# Substitutions in a minibinder against Aquimarina CwlK

The target, peptidoglycan L-alanyl-D-glutamate endopeptidase CwlK from Aquimarina: MGGITIAGLALLLRNQFQGPVWDPVSEERIKKLHPAVQAKARKFLNLAAKEGIYLRVTDGIRTFAEQEAIYAQGRTKPGEIVTDARGGQSYHNYGLAIDVVPMVNGQPNYDDDYIRISQIGKSLGFTWGGHFRRTDKPHFHLSFGFRIAELQNKVSKNELTNGFVNV

The starting design, an 86-residue minibinder: MLKGKNLTKEELIKELRRLAAEEIPRRFPEGSARHLISPALHIADLLEDGIPGFEAAELAEEEGIDNFDAESQAYFDEIFELAEQQ

Backbone model:
């Protein structure tokens, strides 16, 4: 394939099939979300792209163990404290959350204020993490009206379908 | 006790701020009090800014998840139940 890189081929194939305007890694992360979230996540990225805001999904579903490791940062491990949620205490642990970043000239722009991005996410029913006490501007989630304690209870009672809490 | 009260949004904002300033510090040990004061004040600010009560509760939930005893957790849950009604 002279003159086509793997990244160039992926973009070409997406454009030819009129598929999503986001990168393949973001699509793979969306596919692993709670089934009830996937369509809203795709719509979020598509609505942003229509305004010239190209979002990458940098994190999606996160295991309880991965969450516990993040919780340990700035407590028993070095680094800044980035969450107050232990394993099972984050909407990420149930596939109900995504972290996004706007891409500018192929680079993530974490310095964005996320105001316009948050308006788009909120219009689809996402809760924006920029309003957290420990602000998390990349974070967006759909709770379906359930608090974390209720989600934990659903897991303990095996109220699951295909490994996801019933919402 | 907050459960069972029928408060307007404005009354709840005032009550949350009163609880954070007066009742929570008196009633709970300093460590537990911080984990109740923080979400109470945060919810009040969010409600005042026009964030719906269910969303305000979601946004503040993480601040109080590590309440360390049953009384503190029950108090936290009452605050959240009232906020979710707004």

In the starting model, binder helix 2 lay against the target's His131, Phe132 and Arg133. Helix 3, rich in acidic residues, reached that same stretch and a wider surface that included the target's Tyr71, Tyr91, Thr127 and His141. Helix 4 met the target's Arg147.

All structures, and all calls on whether binding rose, fell or held, came from computation rather than measurement. Each variant was built on and compared with the current lead, the best design up to that point, and all substitutions were in the binder.

## Helices 2 and 3 across the site

With E61S and D66T introduced together, the predicted verdict for binding was impairment. On helix 3, the binder's Glu61 had hydrogen-bonded to the target's Tyr91 and the backbone of Ile148, while resting against Arg147 and Ile148. The binder's Asp66 had hydrogen-bonded to the target's Tyr71. Serine is probably too short to span the partners of Glu61, but the variant could not be placed reliably on the target, and neither substitution could be blamed alone.

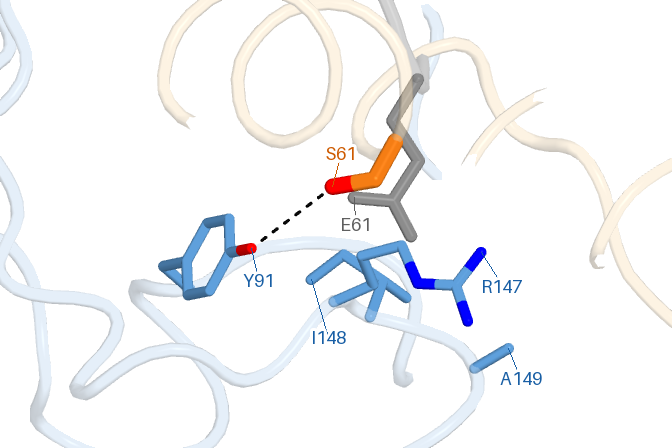
E61S beside the target's Tyr91, Arg147, Ile148 and Ala149, with the old side chain in gray, the new one in orange and target residues in blue. Only one of the repeated predictions is pictured each time, with dashes for its possible hydrogen bonds; the text goes by what most predictions agree on, which may be fewer bonds.

Introducing L46Q and E81Q into the binder sharply decreased its predicted affinity. Leu46, on helix 2, had leaned on the target's His131, whereas Glu81, on helix 4, had no lasting contact with the target. No dependable bound arrangement emerged. Replacing a nonpolar side chain on the histidine ring with a polar amide seemed the likelier cause, although the pair was not separated.

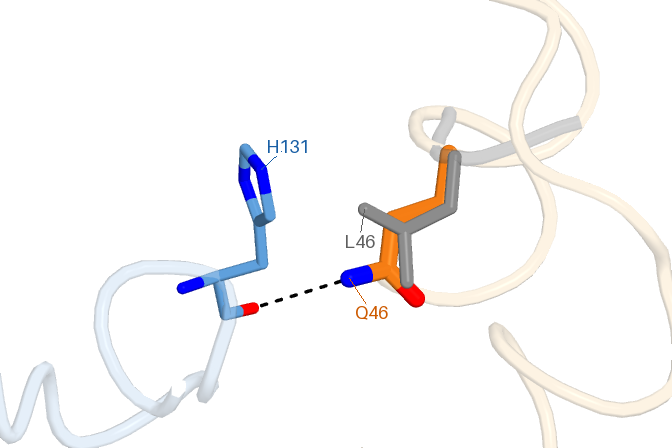
L46Q next to the target's His131.

Next came D66E, and the predicted call was essentially no effect on binding. The longer glutamate only grazed the target's Tyr71, where aspartate had formed a hydrogen bond. Nearby, the binder's Glu61 traded its hydrogen bond with the target's Tyr91 for one with the backbone of Ala149. This suggested that the Tyr71 bond was worth little. The starting design remained the current lead.

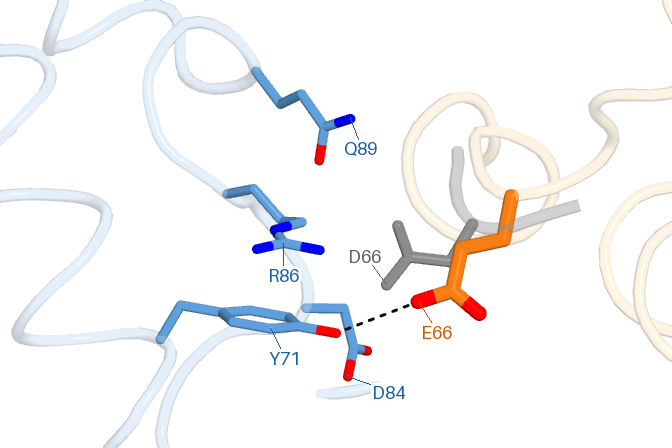
D66E with the target's Tyr71, Asp84, Arg86 and Gln89.

Against the target, the S38G variant was predicted to perform worse than the current lead. Ser38, on binder helix 2, had only brushed the target's Arg133, and the glycine version gave no trustworthy model of the complex. So faint a contact hardly explained the loss. Glycine tends to loosen helices, which may have mattered in this particular background.

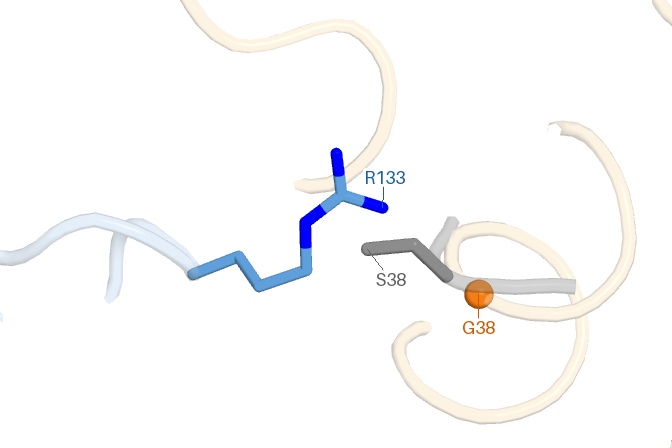
S38G beside the target's Arg133.

When D66A was introduced, the computed verdict for binding was improvement. The alanine gave up the hydrogen bond to the target's Tyr71 and made no consistent contact in its place, so the contacts offered no direct explanation. Alanine suits a helix well, and it also removes a negative charge from an acidic stretch near the target's Asp84, which the glutamate had not done. Either effect could have helped. D66A was carried forward as the current lead.

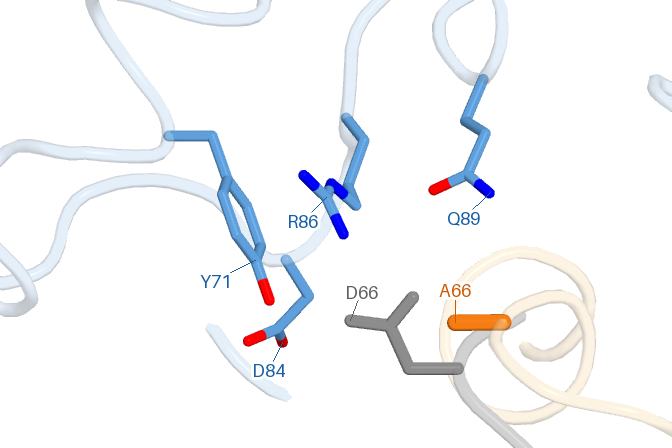
D66A with the target's Tyr71, Asp84, Arg86 and Gln89.

## Helix 2 and the target's His131 to Arg133 stretch

Putting H42L into the binder greatly lowered its modelled affinity. The binder's His42 had hydrogen-bonded to the backbone of the target's His131 while sitting against Phe132 and Arg133. With leucine, the binder found no well-defined position on the target. Leucine offers similar bulk but has neither a flat ring nor a side-chain hydrogen-bonding group, so this spot apparently needed more than nonpolar filling.

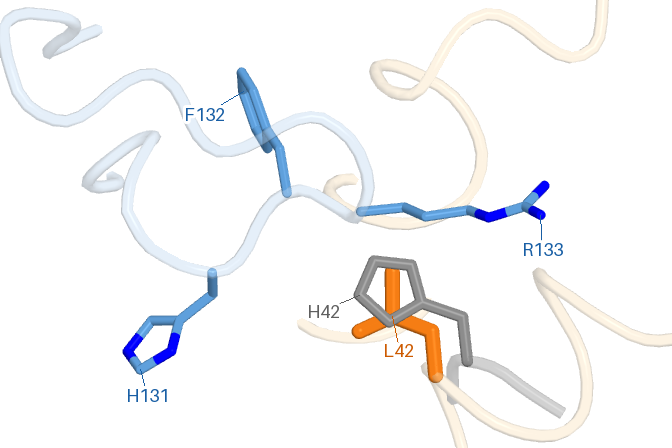
H42L facing the target's His131, Phe132 and Arg133.

For P39A together with D49E, the predicted call was much stronger binding. Both lie on binder helix 2. Position 39 had no stable target contact before or after, while position 49 went from none to a light touch on the target's His131.

More happened elsewhere. The binder's His42 added a hydrogen bond to the backbone of the target's Arg133, and the binder's Glu55 and Glu62 settled against the target's Thr127 and Tyr91, respectively. In exchange, the binder's Glu61 let go of the target's Ile148, and the binder's Glu63 lost its salt bridge to Arg133. Proline interrupts helical hydrogen bonding, so removing it may have let helix 2 seat better, but neither substitution was tested alone. Both joined D66A in the current lead.

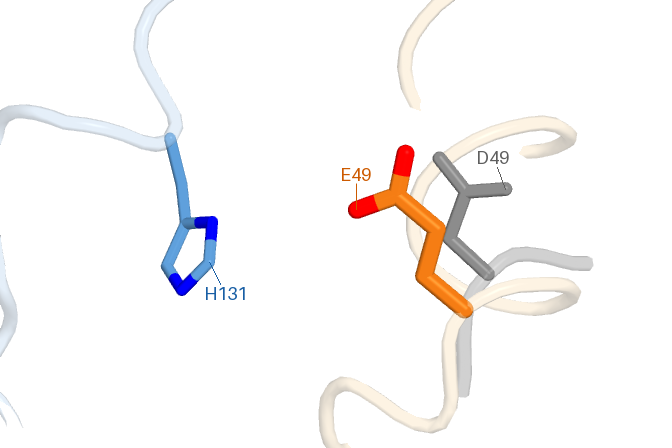
D49E near the target's His131.

## Around the target's Arg147 and Arg133

The F80N variant performed far worse than the current lead in the predictions. Phe80, on binder helix 4, had lain against the target's Arg147, and the asparagine version could not be positioned with any certainty. An aromatic ring gives arginine a broad face for stacking and cation-π attraction, which a small amide probably could not replace.

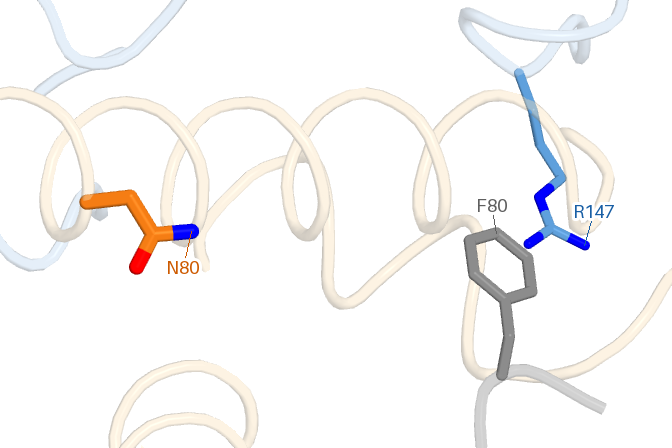
F80N by the target's Arg147, with the variant laid onto the earlier design's pose.

With S38G introduced again, now on the updated lead, the predicted verdict was no real change. Here the binder's Ser38 had hydrogen-bonded to the target's Arg133 through both backbone and side chain. Glycine kept the backbone bond, and the binder's Phe54 gained contact with the target's Arg147. Perhaps the helix tolerated glycine better once the neighboring proline was gone. The same substitution had thus fared differently in two backgrounds, and Ser38 stayed.

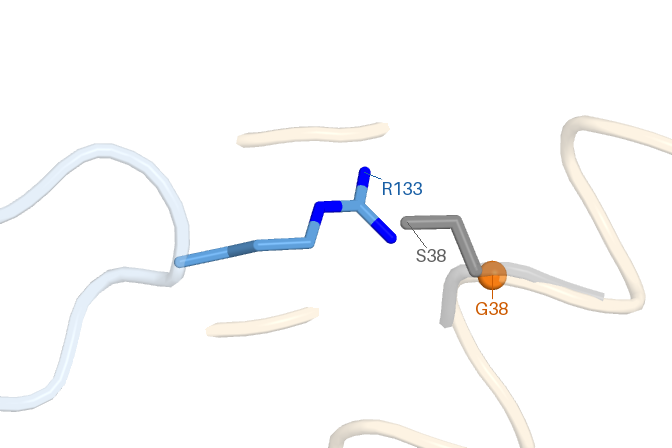
S38G and the target's Arg133.

Introducing Q73D cut the binder's expected affinity steeply. Gln73, on helix 4, had just reached the target's Arg147. An acid might seem a natural partner for arginine, but the shorter aspartate made no persistent target contact. The binder's Ala66 also lost the packing it had by then acquired against the target's Arg86, although a like-charge approach between the binder's Glu63 and the target's Asp84 disappeared too. These shifts did not account for so large a drop. Aspartate's poor fit in helices, or extra charge on an acidic binder, may have contributed.

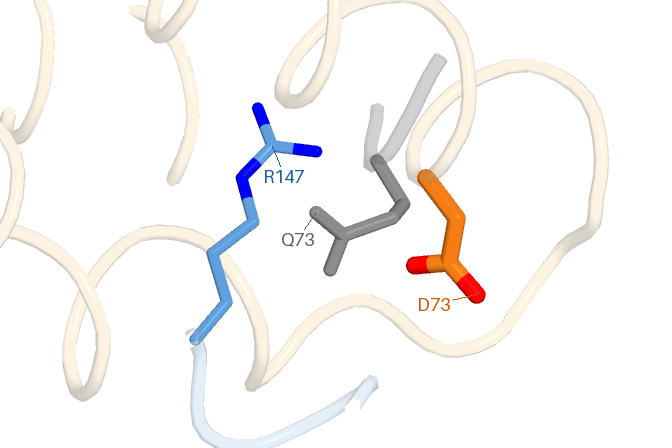
Q73D near the target's Arg147.

For H42S, the predicted call was much weaker binding. In the current lead, His42 had hydrogen-bonded to the backbones of the target's His131 and Arg133 and nestled against Phe132 and Arg133. Serine held none of these contacts. Taken with the leucine result, this suggested that the position needed reach and hydrogen bonding in the same side chain.

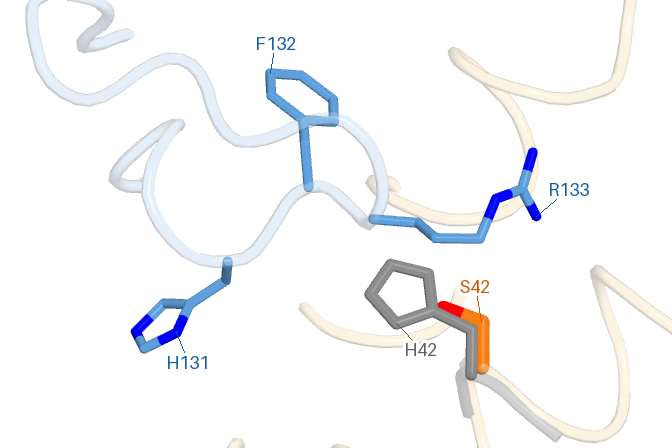
H42S facing the target's His131, Phe132 and Arg133.

## Helix 3 and the adjoining face of helix 2

Against the target, the F54T variant was computed to do far worse than the current lead. Phe54, on binder helix 3, had covered the target's Gly145, and threonine made no regular contact. The binder's Glu58, a turn along, also lost its hydrogen bond to the target's Tyr91 and its packing against His141. Glycine leaves the target backbone exposed for a large ring to lie on, and losing that support plausibly unsettled this end of the helix.

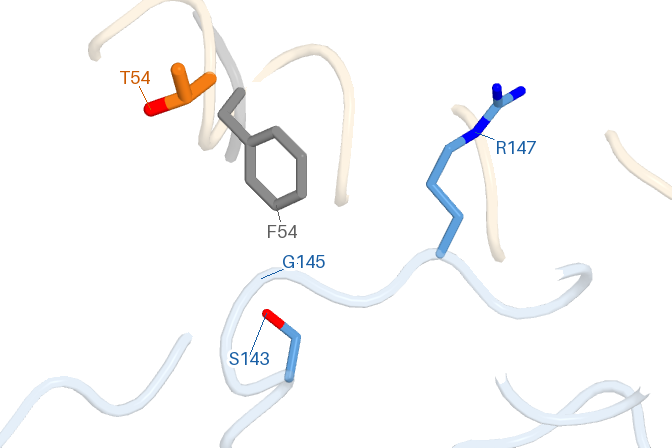
F54T with the target's Ser143, Gly145 and Arg147.

When S38Y and H42D went in together, the modelled verdict for binding was severe impairment. The binder's Tyr38 lay against the target's Arg133 but lacked the hydrogen bonds of Ser38. The binder's Asp42 touched that arginine and formed a salt bridge with it, yet gave up both bonds to the target backbone and the contact with Phe132. The binder's Glu63 also pressed against the target's Asp84. Blame could not be divided, but the new salt bridge evidently did not make up for what was lost.

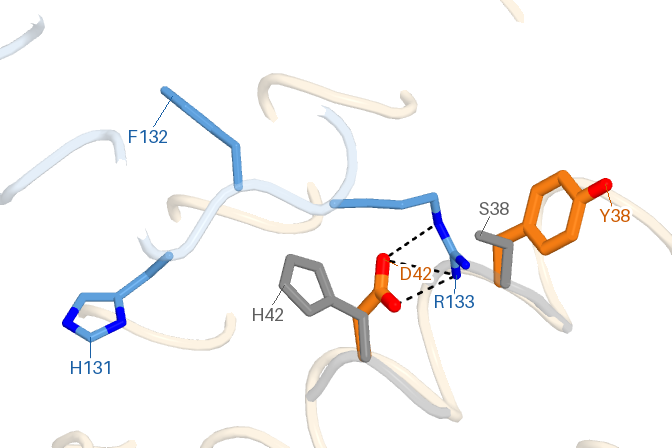
H42D and S38Y with the target's His131, Phe132 and Arg133.

Introducing L59T into the binder decreased its predicted affinity. Leu59, on helix 3, had spanned the target's Thr127, His131 and Phe132, and threonine reached only the latter two. The binder's Glu55 left Thr127 for a salt bridge with the target's Lys122, while the binder's His42 lost its Phe132 contact and its bond to the target's Arg133 backbone. The shorter, more polar side chain probably underfilled this patch.

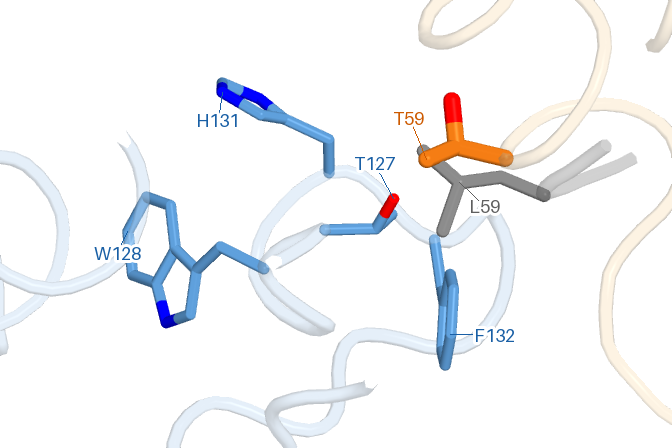
L59T among the target's Thr127, Trp128, His131 and Phe132.

Then came L46Q paired with E62R, and the predicted call was greatly reduced binding. The binder's Gln46 still met the target's His131. On helix 3, Glu62 had rested on the target's Tyr91 and Phe132, and arginine kept Phe132 but swapped Tyr91 for Ala85. The binder's His42 lost its bond to the target's Arg133 backbone, and the binder's Glu58 stopped packing against the target's His141, though the binder's Phe54 reached the target's Arg147. Both variants containing L46Q had fared badly, which cast suspicion on it, but the charge reversal could also have been responsible here.

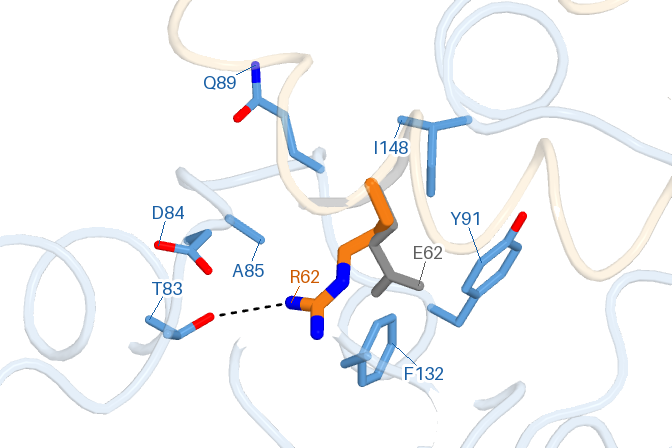
E62R with nearby target residues, including Asp84, Ala85, Tyr91 and Phe132.

The G64V variant was predicted to perform better than the current lead. Position 64, on binder helix 3, had no sustained target contact as either glycine or valine. The binder's Phe54 gained packing against the target's Arg147, and the binder's His42 lost its bond to the target's Arg133 backbone. Both shifts had also appeared in the preceding variant, so they did not explain the gain. Replacing a flexible glycine may instead have steadied the helix. G64V was kept.

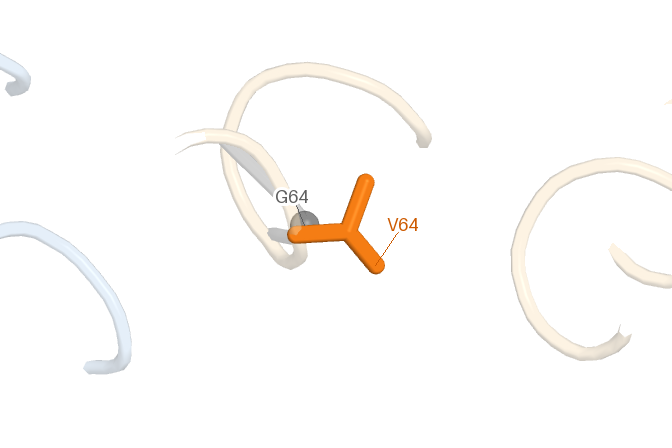
G64V, with no target residue close enough to be drawn.

## The interface as a whole

The best design overall carried P39A, D49E, G64V and D66A, and it was predicted to bind far better than the start, with a confidently modelled interface.

Its sequence: MLKGKNLTKEELIKELRRLAAEEIPRRFPEGSARHLISAALHIADLLEEGIPGFEAAELAEEEVIANFDAESQAYFDEIFELAEQQ

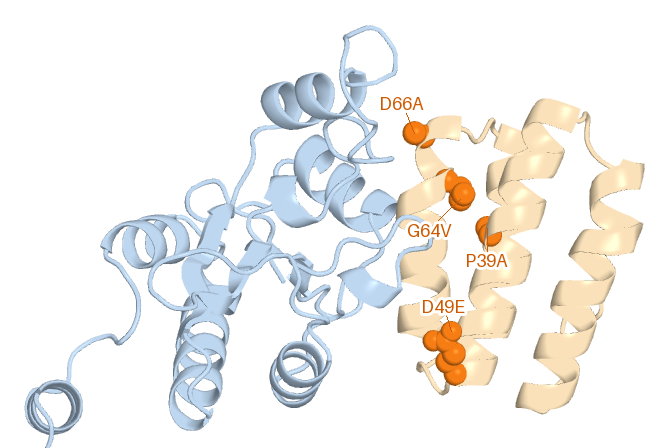
The whole final complex, with the target in pale blue, the binder in pale orange and side chains that differ from the start as orange spheres.

The predictions favored a binder that held two parts of CwlK. At the target's His131 to Arg133 stretch, they preferred histidine at binder position 42, combining a backbone hydrogen bond with ring packing, and leucine at 59. Leucine at 46 probably helped too, though that evidence came only from paired substitutions. At the target's Gly145 and Arg147, they favored the aromatic rings of the binder's Phe54 and Phe80. In the final model, the binder's Glu61 and Asp77 added salt bridges to that arginine, and the binder's Glu58 hydrogen-bonded to the target's Tyr91 and His141.

Around those contacts, the predictions favored alanine over an acid at binder position 66, valine over glycine at 64, glutamine over aspartate at 73, and Ala39 with Glu49 as a pair. None of the retained substitutions made a firm target contact when introduced, so their benefit may have lain in shaping the helices. What the predictions argued against was replacing His42, exchanging the large packing residues for small polar ones, or giving up close packing and backbone hydrogen bonds for a new salt bridge.